# Shaping a nanobody against 7,8-dihydroneopterin aldolase

How does a binder grip a surface whose nonpolar patches lie among charged side chains? Covering those patches is favorable, but any charge stripped of water along the way needs a new partner. A nanobody faces this problem at a site on 7,8-dihydroneopterin aldolase from Pseudomonadota.

Target sequence: MDTIFIKEIKIDTVIGLHGWERRMRQTVIVDLWMGADIAQAAASEALADTLDYRAVSKRVQEFVRDSSFLLVEALAEGIAELILREFSVPWVRVQINKIAALRGTKGVGIVIERKKD

Starting nanobody: DVQLQESGGGSVQAGGSLTLSCTASGLISRKNSFGWYRQAPGKERELIATIFAAGFTNYKDSVQGRFIITRDNTGDNTKSTVTLQMNRLKPEDTAVYYCNTFNWSTSEETWGQGTRVTVSS

Here is the predicted structure of the unmutated complex.
């Protein structure tokens, strides 16, 4: 199964448990990988036969921007469920990088994968 | 098939508390999430609280810190109870409240019939 990916979606959101985190926005970086049938889309050249990755990016940006999760794990779970519910992909991999969360690093984050039966 | 039954709605004065319950019958997977939605008169249905399959929760800003969603799976996949503890209720919380469950693995979704909450000033 082929993969469509969207790399480095940057969103400012409220994320984290600490009091200062509740009061200010932090930039998170979201990367997505999703299953796709590229051969069918290429053969038909129909928009309806391909994943609308612009719509995915826009929807994820809106969701994350309007959220205030306490844990990056919960944010990742929310993004995965949104994609599986709204975009009918067979699987999704969500990576979140909380870029200011740990001094001396490029960030800390989580990767989750969810696959439909 | 999964069926949902909400209960616990009613009338309460501002500042009061109510507990809503949602009993799910049928086979509930550990891949199911549950959500509470509400619909106020003249408004669209909105998601206010979620408990994800992994056990994490999320709340809409307007209820954060006042509402608590919990889930009790008593060791058996045939019955689950999800509750919404609503504290410090405001007239703006007046709505019909709906329970929802979604299985992220099968894409199956089920809605309850709703329970009415009225908060008087």

All structures and shifts in binding here are computed, and none has been checked by experiment. Residues are numbered sequentially along each chain, without an antibody numbering scheme.

At the start, the binder's CDR2 loop covers the region around target Phe69 and Ala74, while CDR3 reaches target Leu84, Arg85 and the terminal Asp117. Each round makes changes to the incumbent, the best binder so far, and is judged against it.

## p.Phe52Tyr/p.Ser105Gly

Can I order p.Phe52Tyr/p.Ser105Gly without worrying about losing binding?

Yes, predicted binding improves greatly, and this design becomes the incumbent. Binder Tyr52 keeps the old ring's contacts with target Phe69, Glu77, Gly78 and Glu81, adding a hydroxyl that may suit this partly polar patch. Binder Gly105 gives up two of serine's hydrogen bonds to target Asp117 but keeps the one between backbones, which its flexibility may make easier to form. The contacts alone do not explain the gain or show which change supplies it.

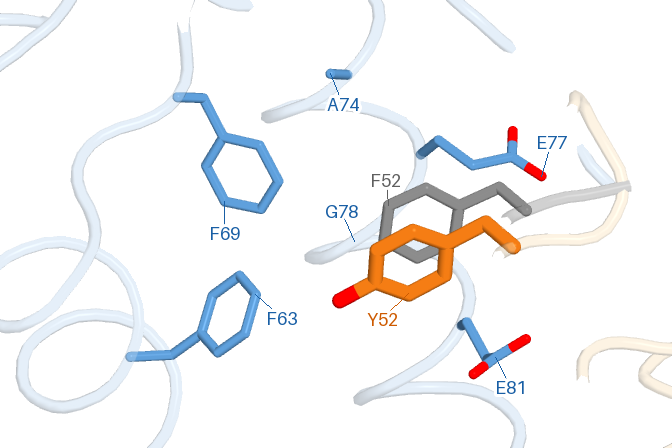
Binder p.Phe52Tyr near target Phe69, Glu77 and Glu81, with the old side chain gray, the new one orange and target residues blue. In every panel, a dashed line is a polar contact in that particular model; the text follows the consensus of the predictions, so the two can differ.

## p.Tyr52His/p.Phe102Arg

What does p.Tyr52His/p.Phe102Arg do to affinity for the target?

It lowers predicted affinity sharply. In the incumbent, binder Tyr52 covers the patch around target Gly78, and binder Phe102 lies against target Glu81 and Arg85. The variant cannot be placed reliably. Histidine offers a smaller ring, and arginine may be repelled by target Arg85 despite the neighboring glutamate.

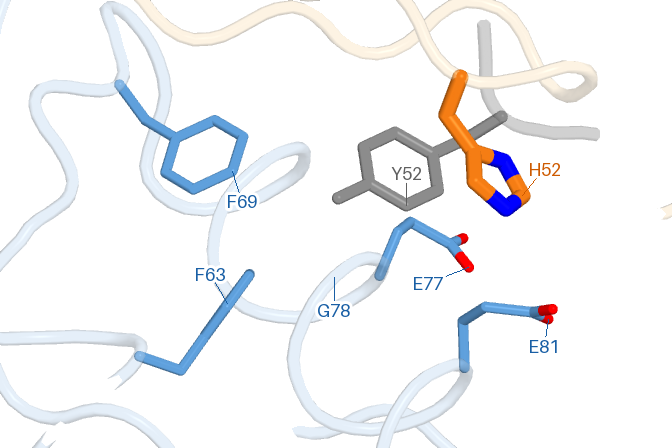
Binder p.Tyr52His beside target Phe69, Gly78 and Glu81.

## p.Tyr52Phe/p.Phe102Met

Does p.Tyr52Phe/p.Phe102Met improve binding to the target?

No, predicted binding is far worse, and no dependable pose emerges. Binder position 52 loses its hydroxyl, while a flexible chain replaces the flat ring against target Glu81 and Arg85. The starting binder docks with Phe52, which casts suspicion on methionine without isolating it.

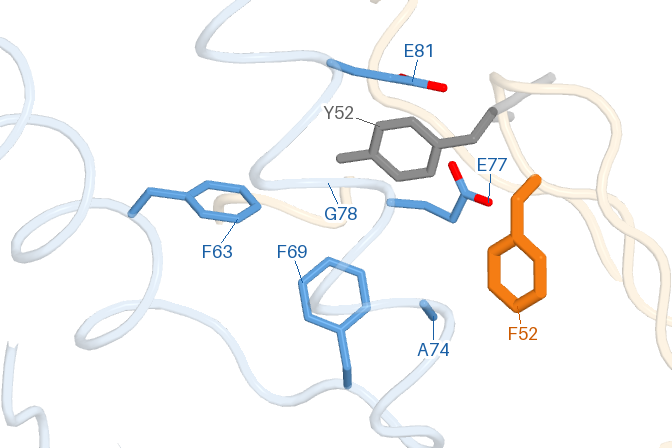
Binder p.Tyr52Phe among target Phe69, Ala74, Glu77 and Glu81.

## p.Ala54Lys/p.Glu109Asp

True or false: p.Ala54Lys/p.Glu109Asp strengthens binding?

True, modelled binding improves, and both changes pass into the incumbent. Binder Asp109 keeps the salt bridge to target Arg85 with a shorter side chain, and binder Tyr37 gains a hydrogen bond to that arginine, suggesting a better fit around it. Binder Ala54 only grazes target Glu77, whereas Lys54 sits near target Arg114. That pairing of like charges does not explain a gain, and neither change is tested alone.

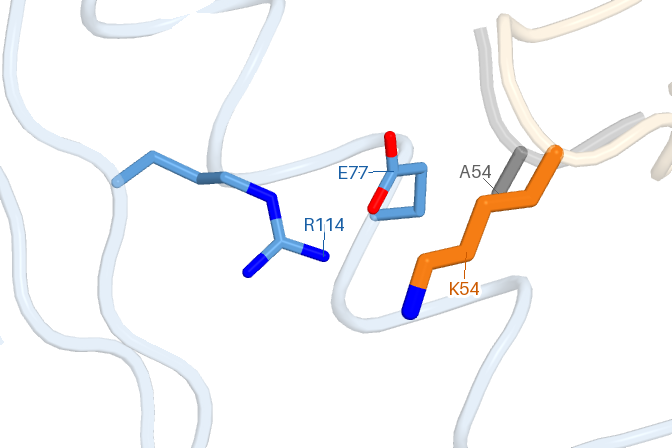
Binder p.Ala54Lys with target Glu77 and Arg114.

## p.Tyr52Ser/p.Phe102Tyr

Should p.Tyr52Ser/p.Phe102Tyr go forward in affinity maturation?

No, it is predicted to undermine binding severely, leaving the pose uncertain. Serine is probably too small to replace binder Tyr52 across target Phe69, Glu77, Gly78 and Glu81. Binder position 102, which meets target Glu81 and Arg85 in the incumbent, stays aromatic and undergoes the milder chemical change.

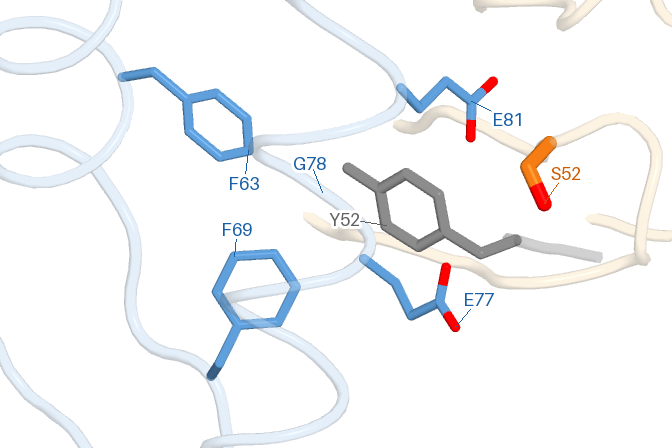
Binder p.Tyr52Ser facing target Phe69, Glu77 and Glu81.

## p.Phe56Val/p.Asn58Tyr

Can I adopt p.Phe56Val/p.Asn58Tyr without giving up binding?

No, binding is expected to drop. Binder Phe56 spans target Glu73, Ala74 and Glu77, but valine reaches only the alanine. Binder Tyr58 rests on target Phe69, as asparagine does. Although binder Phe102 picks up target Leu84, binder Tyr37 loses its bond to target Arg85. The lost contacts plausibly outweigh the addition.

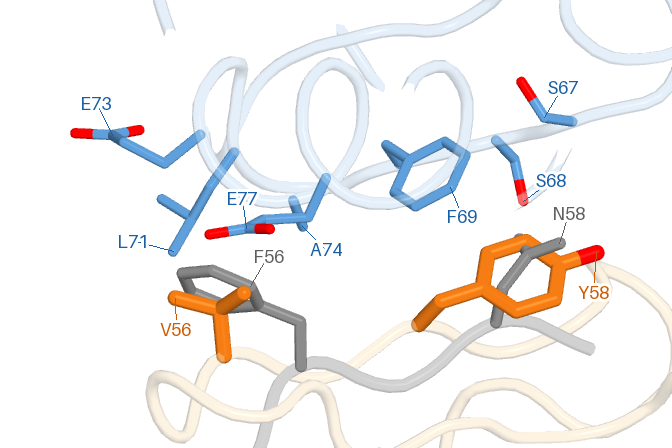
Binder p.Phe56Val/p.Asn58Tyr with target Phe69, Glu73, Ala74 and Glu77.

## p.Gly105Ala/p.Ser107Arg

How does p.Gly105Ala/p.Ser107Arg affect affinity?

Computed affinity falls steeply, with no trustworthy pose. In the incumbent, binder Gly105 bonds to the backbone of target Asp117, and binder Ser107 to target Lys116. Alanine may restrict the loop, while arginine would bring bulk and positive charge toward that lysine.

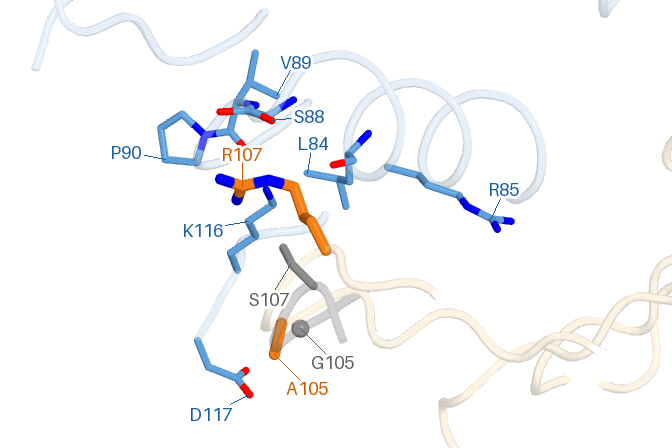
Binder p.Gly105Ala/p.Ser107Arg laid onto the incumbent's pose, near target Leu84, Lys116 and Asp117.

## p.Lys54Tyr/p.Trp104Tyr

Does p.Lys54Tyr/p.Trp104Tyr make binding stronger?

No, the prediction is roughly neutral, so the incumbent stays. Binder Tyr54 lies against target Arg114 without lysine's like charge. Binder Tyr104 keeps tryptophan's contacts with target Leu84 and Arg114 and adds target Lys115. Elsewhere, binder Phe56 and Asp61 gain contacts with target Leu71 and Ser68, respectively, while binder Tyr37 loses its bond to target Arg85. These effects may cancel.

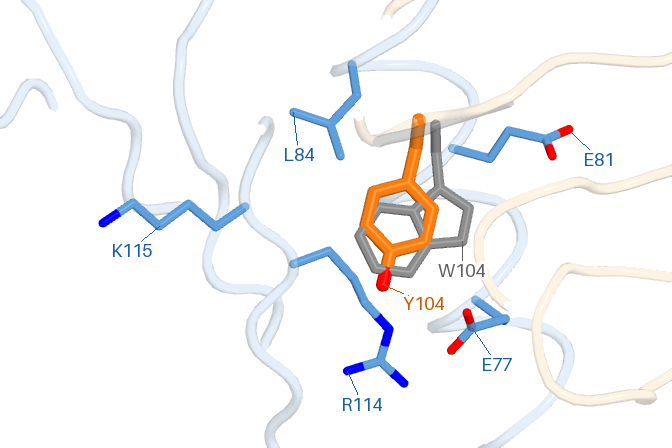
Binder p.Trp104Tyr beside target Leu84, Arg114 and Lys115.

## p.Phe102Met/p.Gly105Ile

True or false: p.Phe102Met/p.Gly105Ile tightens binding?

False, predicted binding is much weaker, and the variant has no settled placement. Methionine again removes the ring facing target Glu81 and Arg85. Branched isoleucine may also distort the binder backbone where it bonds to target Asp117. Either could account for the loss.

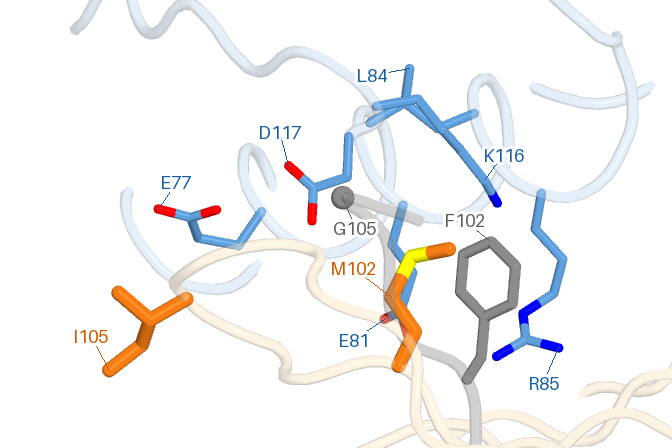
Binder p.Phe102Met/p.Gly105Ile with target Glu81, Arg85 and Asp117.

## p.Lys54Asp/p.Trp104Asp

Does p.Lys54Asp/p.Trp104Asp belong in a matured binder?

No, it is modelled to damage binding badly, and no reliable complex results. Aspartate at binder position 54 could in principle attract target Arg114. At position 104, however, it removes a broad ring from target Leu84 and Arg114 and offers the leucine a charge, probably the greater cost.

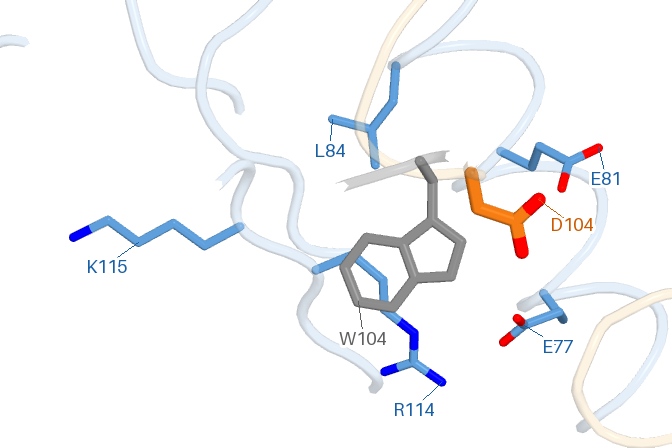
Binder p.Trp104Asp laid onto the incumbent's pose, near target Leu84 and Arg114.

## p.Ser33Thr/p.Tyr52Ser

Can I order p.Ser33Thr/p.Tyr52Ser and expect to keep binding?

No, a large drop is predicted, with the pose unresolved. Binder Ser33 hydrogen-bonds to target Glu81, and threonine's extra methyl could crowd that contact. Losing the binder Tyr52 ring from the same glutamate and its neighbors seems the likelier cause, since both Ser52 variants fare alike.

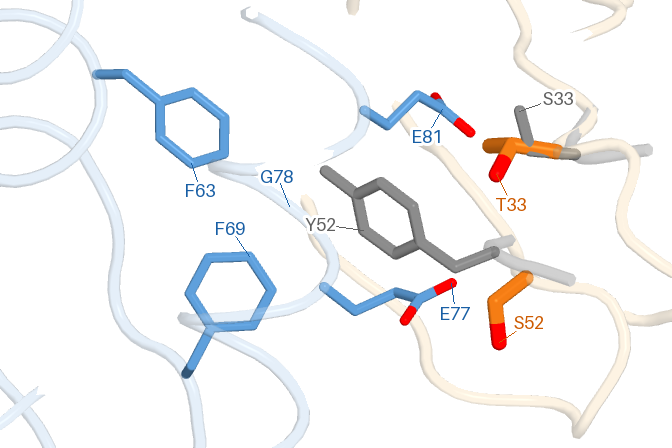
Binder p.Ser33Thr/p.Tyr52Ser laid onto the incumbent's pose, near target Phe69, Gly78 and Glu81.

## p.Phe56Ile/p.Asn100Phe

What happens to affinity with p.Phe56Ile/p.Asn100Phe?

Predicted affinity falls a long way. Binder Ile56 keeps target Glu73 and Ala74 but misses Glu77. Binder Asn100 hydrogen-bonds to target Arg85, whereas phenylalanine only brushes it, and binder Tyr37 and Asp109 lose their bonds to it too. Target Leu84 trades binder Trp104 for Phe102. New contacts from binder Tyr52 to target Ala74 and from binder Asp61 to target Ser68 apparently cannot make up for stripping the arginine of three polar partners.

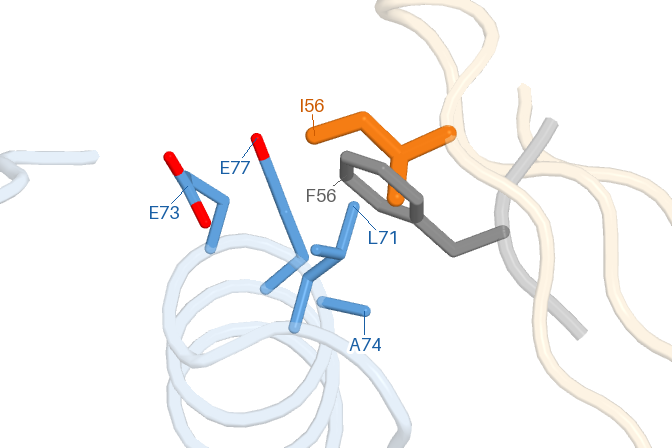
Binder p.Phe56Ile with target Leu71, Glu73, Ala74 and Glu77.

## p.Ala53Tyr/p.Asp109Trp

Is binding improved by p.Ala53Tyr/p.Asp109Trp?

No, computed binding is far worse, and the binder docks differently. Binder Ala53 scarcely reaches target Glu77, while Tyr53 meets target Phe69. Binder Trp109 lies against target Arg85 and Asp117 but cannot form aspartate's salt bridge to the arginine. The original arrangement may lack room for the added rings.

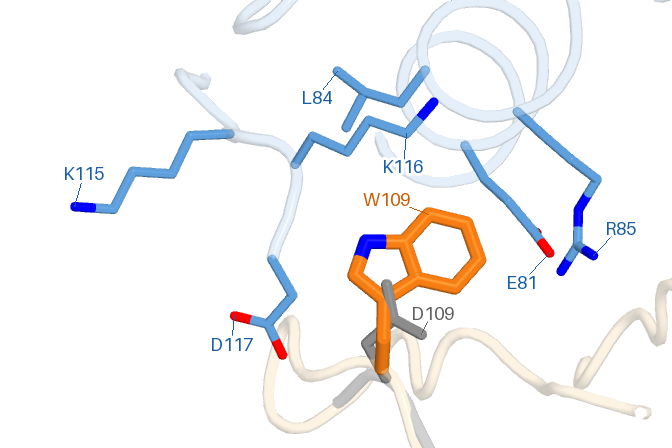
Binder p.Asp109Trp near target Arg85 and Asp117, with the old binder laid onto the new pose.

## p.Tyr52Phe/p.Gly105Ser

True or false: p.Tyr52Phe/p.Gly105Ser strengthens binding?

False, restoring these starting residues greatly weakens predicted binding. Binder Phe52 touches the same target residues as tyrosine, binder Ser105 regains two hydrogen bonds to target Asp117, and binder Phe56 adds target Leu71. The contacts do not explain the loss, but the result agrees with the first round: extra hydrogen bonds need not make a better design.

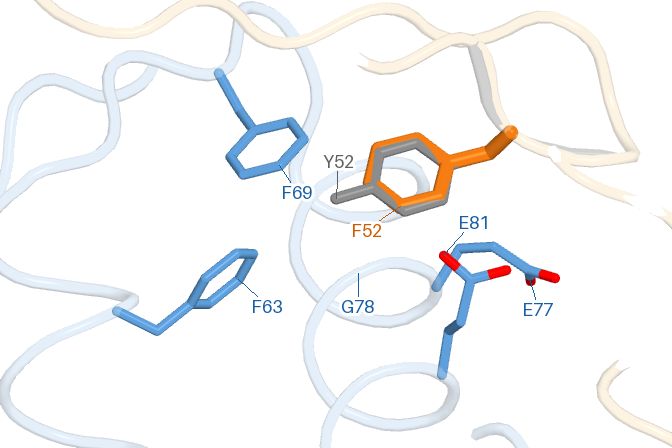
Binder p.Tyr52Phe against target Phe69, Glu77, Gly78 and Glu81.

## p.Phe102Tyr/p.Ser107Gln

Should affinity maturation include p.Phe102Tyr/p.Ser107Gln?

No, it is predicted to weaken binding. Binder Tyr102 stays against target Glu81 and Arg85 and adds a hydrogen bond to the arginine's backbone. Binder Gln107 bonds to the backbone of target Leu84 and touches target Lys116, but loses serine's hydrogen bond to that lysine. The new bonds may not repay the cost of removing water from these polar groups.

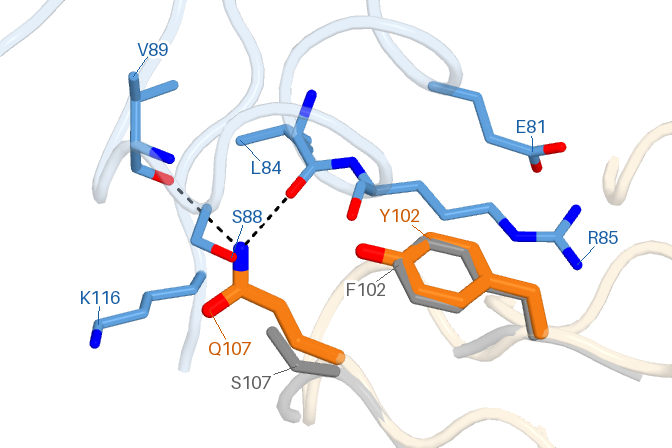
Binder p.Phe102Tyr/p.Ser107Gln with target Glu81, Leu84, Arg85 and Lys116.

## p.Gly105Glu/p.Thr106Ser

Can I use p.Gly105Glu/p.Thr106Ser without risking binding?

No, binding is expected to decline. Binder Glu105 touches target Asp117 but loses the backbone hydrogen bond and brings two negative charges together. Binder Lys31 also loses its salt bridge to that aspartate. Binder Thr106 only skims it and Ser106 makes no lasting contact, so glutamate is the likelier cause.

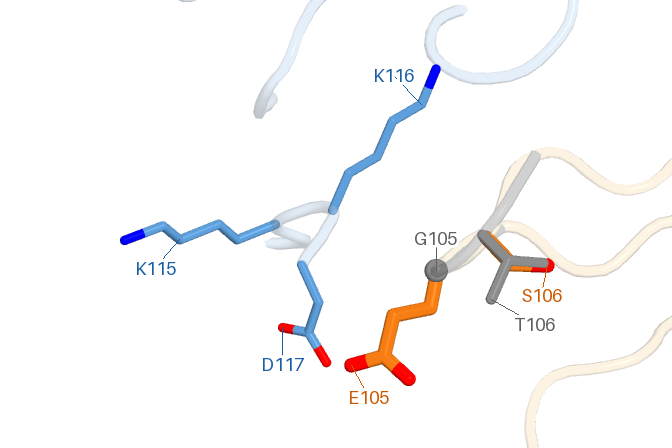
Binder p.Gly105Glu/p.Thr106Ser beside target Lys115, Lys116 and Asp117.

## p.Tyr52Thr/p.Phe102Gly

What does p.Tyr52Thr/p.Phe102Gly do to affinity?

It lowers modelled affinity drastically, and no convincing pose remains. Both binder rings that meet target Glu81 are gone. Threonine probably covers little of the patch around target Gly78, and glycine has no side chain to lay against target Arg85.

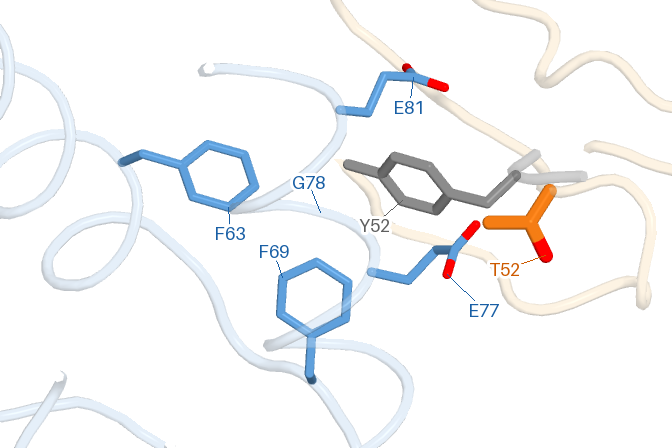
Binder p.Tyr52Thr laid onto the incumbent's pose, near target Phe69, Gly78 and Glu81.

## p.Phe102Asp/p.Ser107Pro

Does p.Phe102Asp/p.Ser107Pro improve binding?

No, predicted binding is far poorer, and the binder's placement is uncertain. Binder Asp102 might attract target Arg85, but it gives up ring packing and could repel target Glu81. Binder Pro107 lacks serine's hydroxyl for bonding to target Lys116 and may bend the loop unfavorably.

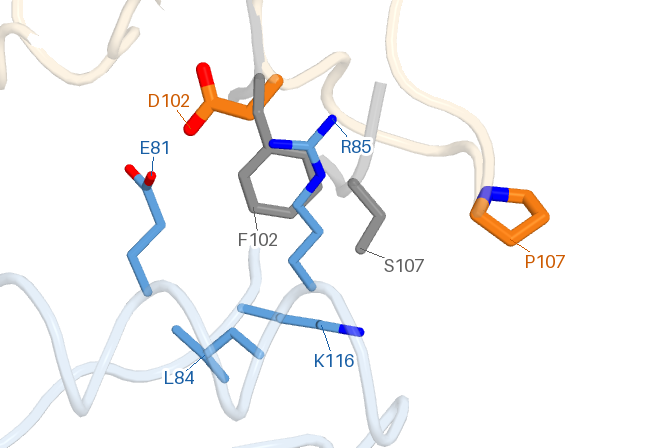
Binder p.Phe102Asp/p.Ser107Pro laid onto the incumbent's pose, near target Glu81, Arg85 and Lys116.

## p.Phe52Tyr/p.Ala54Lys/p.Ser105Gly/p.Glu109Asp

The best design overall carries the changes from the first and fourth rounds. It is predicted to bind far better than the start, with a confidently modelled interface.

Final nanobody: DVQLQESGGGSVQAGGSLTLSCTASGLISRKNSFGWYRQAPGKERELIATIYAKGFTNYKDSVQGRFIITRDNTGDNTKSTVTLQMNRLKPEDTAVYYCNTFNWGTSEDTWGQGTRVTVSS

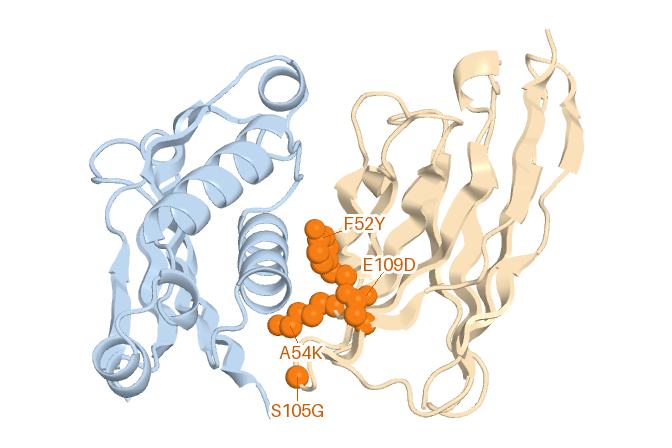
The whole final complex, with the target pale blue, the binder pale orange and side chains that differ from the start as orange spheres.

## What this target wants from a binder

The predictions favor an aromatic core: binder Tyr52 over target Phe69, Glu77, Gly78 and Glu81; binder Phe56 over target Glu73, Ala74 and Glu77; and binder Phe102 against target Glu81 and Arg85. Binder Trp104 covers target Leu84 and Arg114. Tyrosine appears acceptable there when paired with binder Tyr54, so Lys54 does not seem essential.

Around that core, they favor well-matched polar partners. Binder Tyr37, Asn100 and Asp109 surround target Arg85, while binder Ser33, Ser107 and Lys31 meet target Glu81, Lys116 and Asp117, respectively. Binder Gly105 supplies a backbone bond to target Asp117, and every variant that replaces it fares worse.

Because the changes come in pairs, each single-position preference is an inference. With that limit, the predictions argue against shrinking the binder's core rings, placing acids at positions 102, 104 or 105, and trading the polar partners of target Arg85 for bulky aromatics.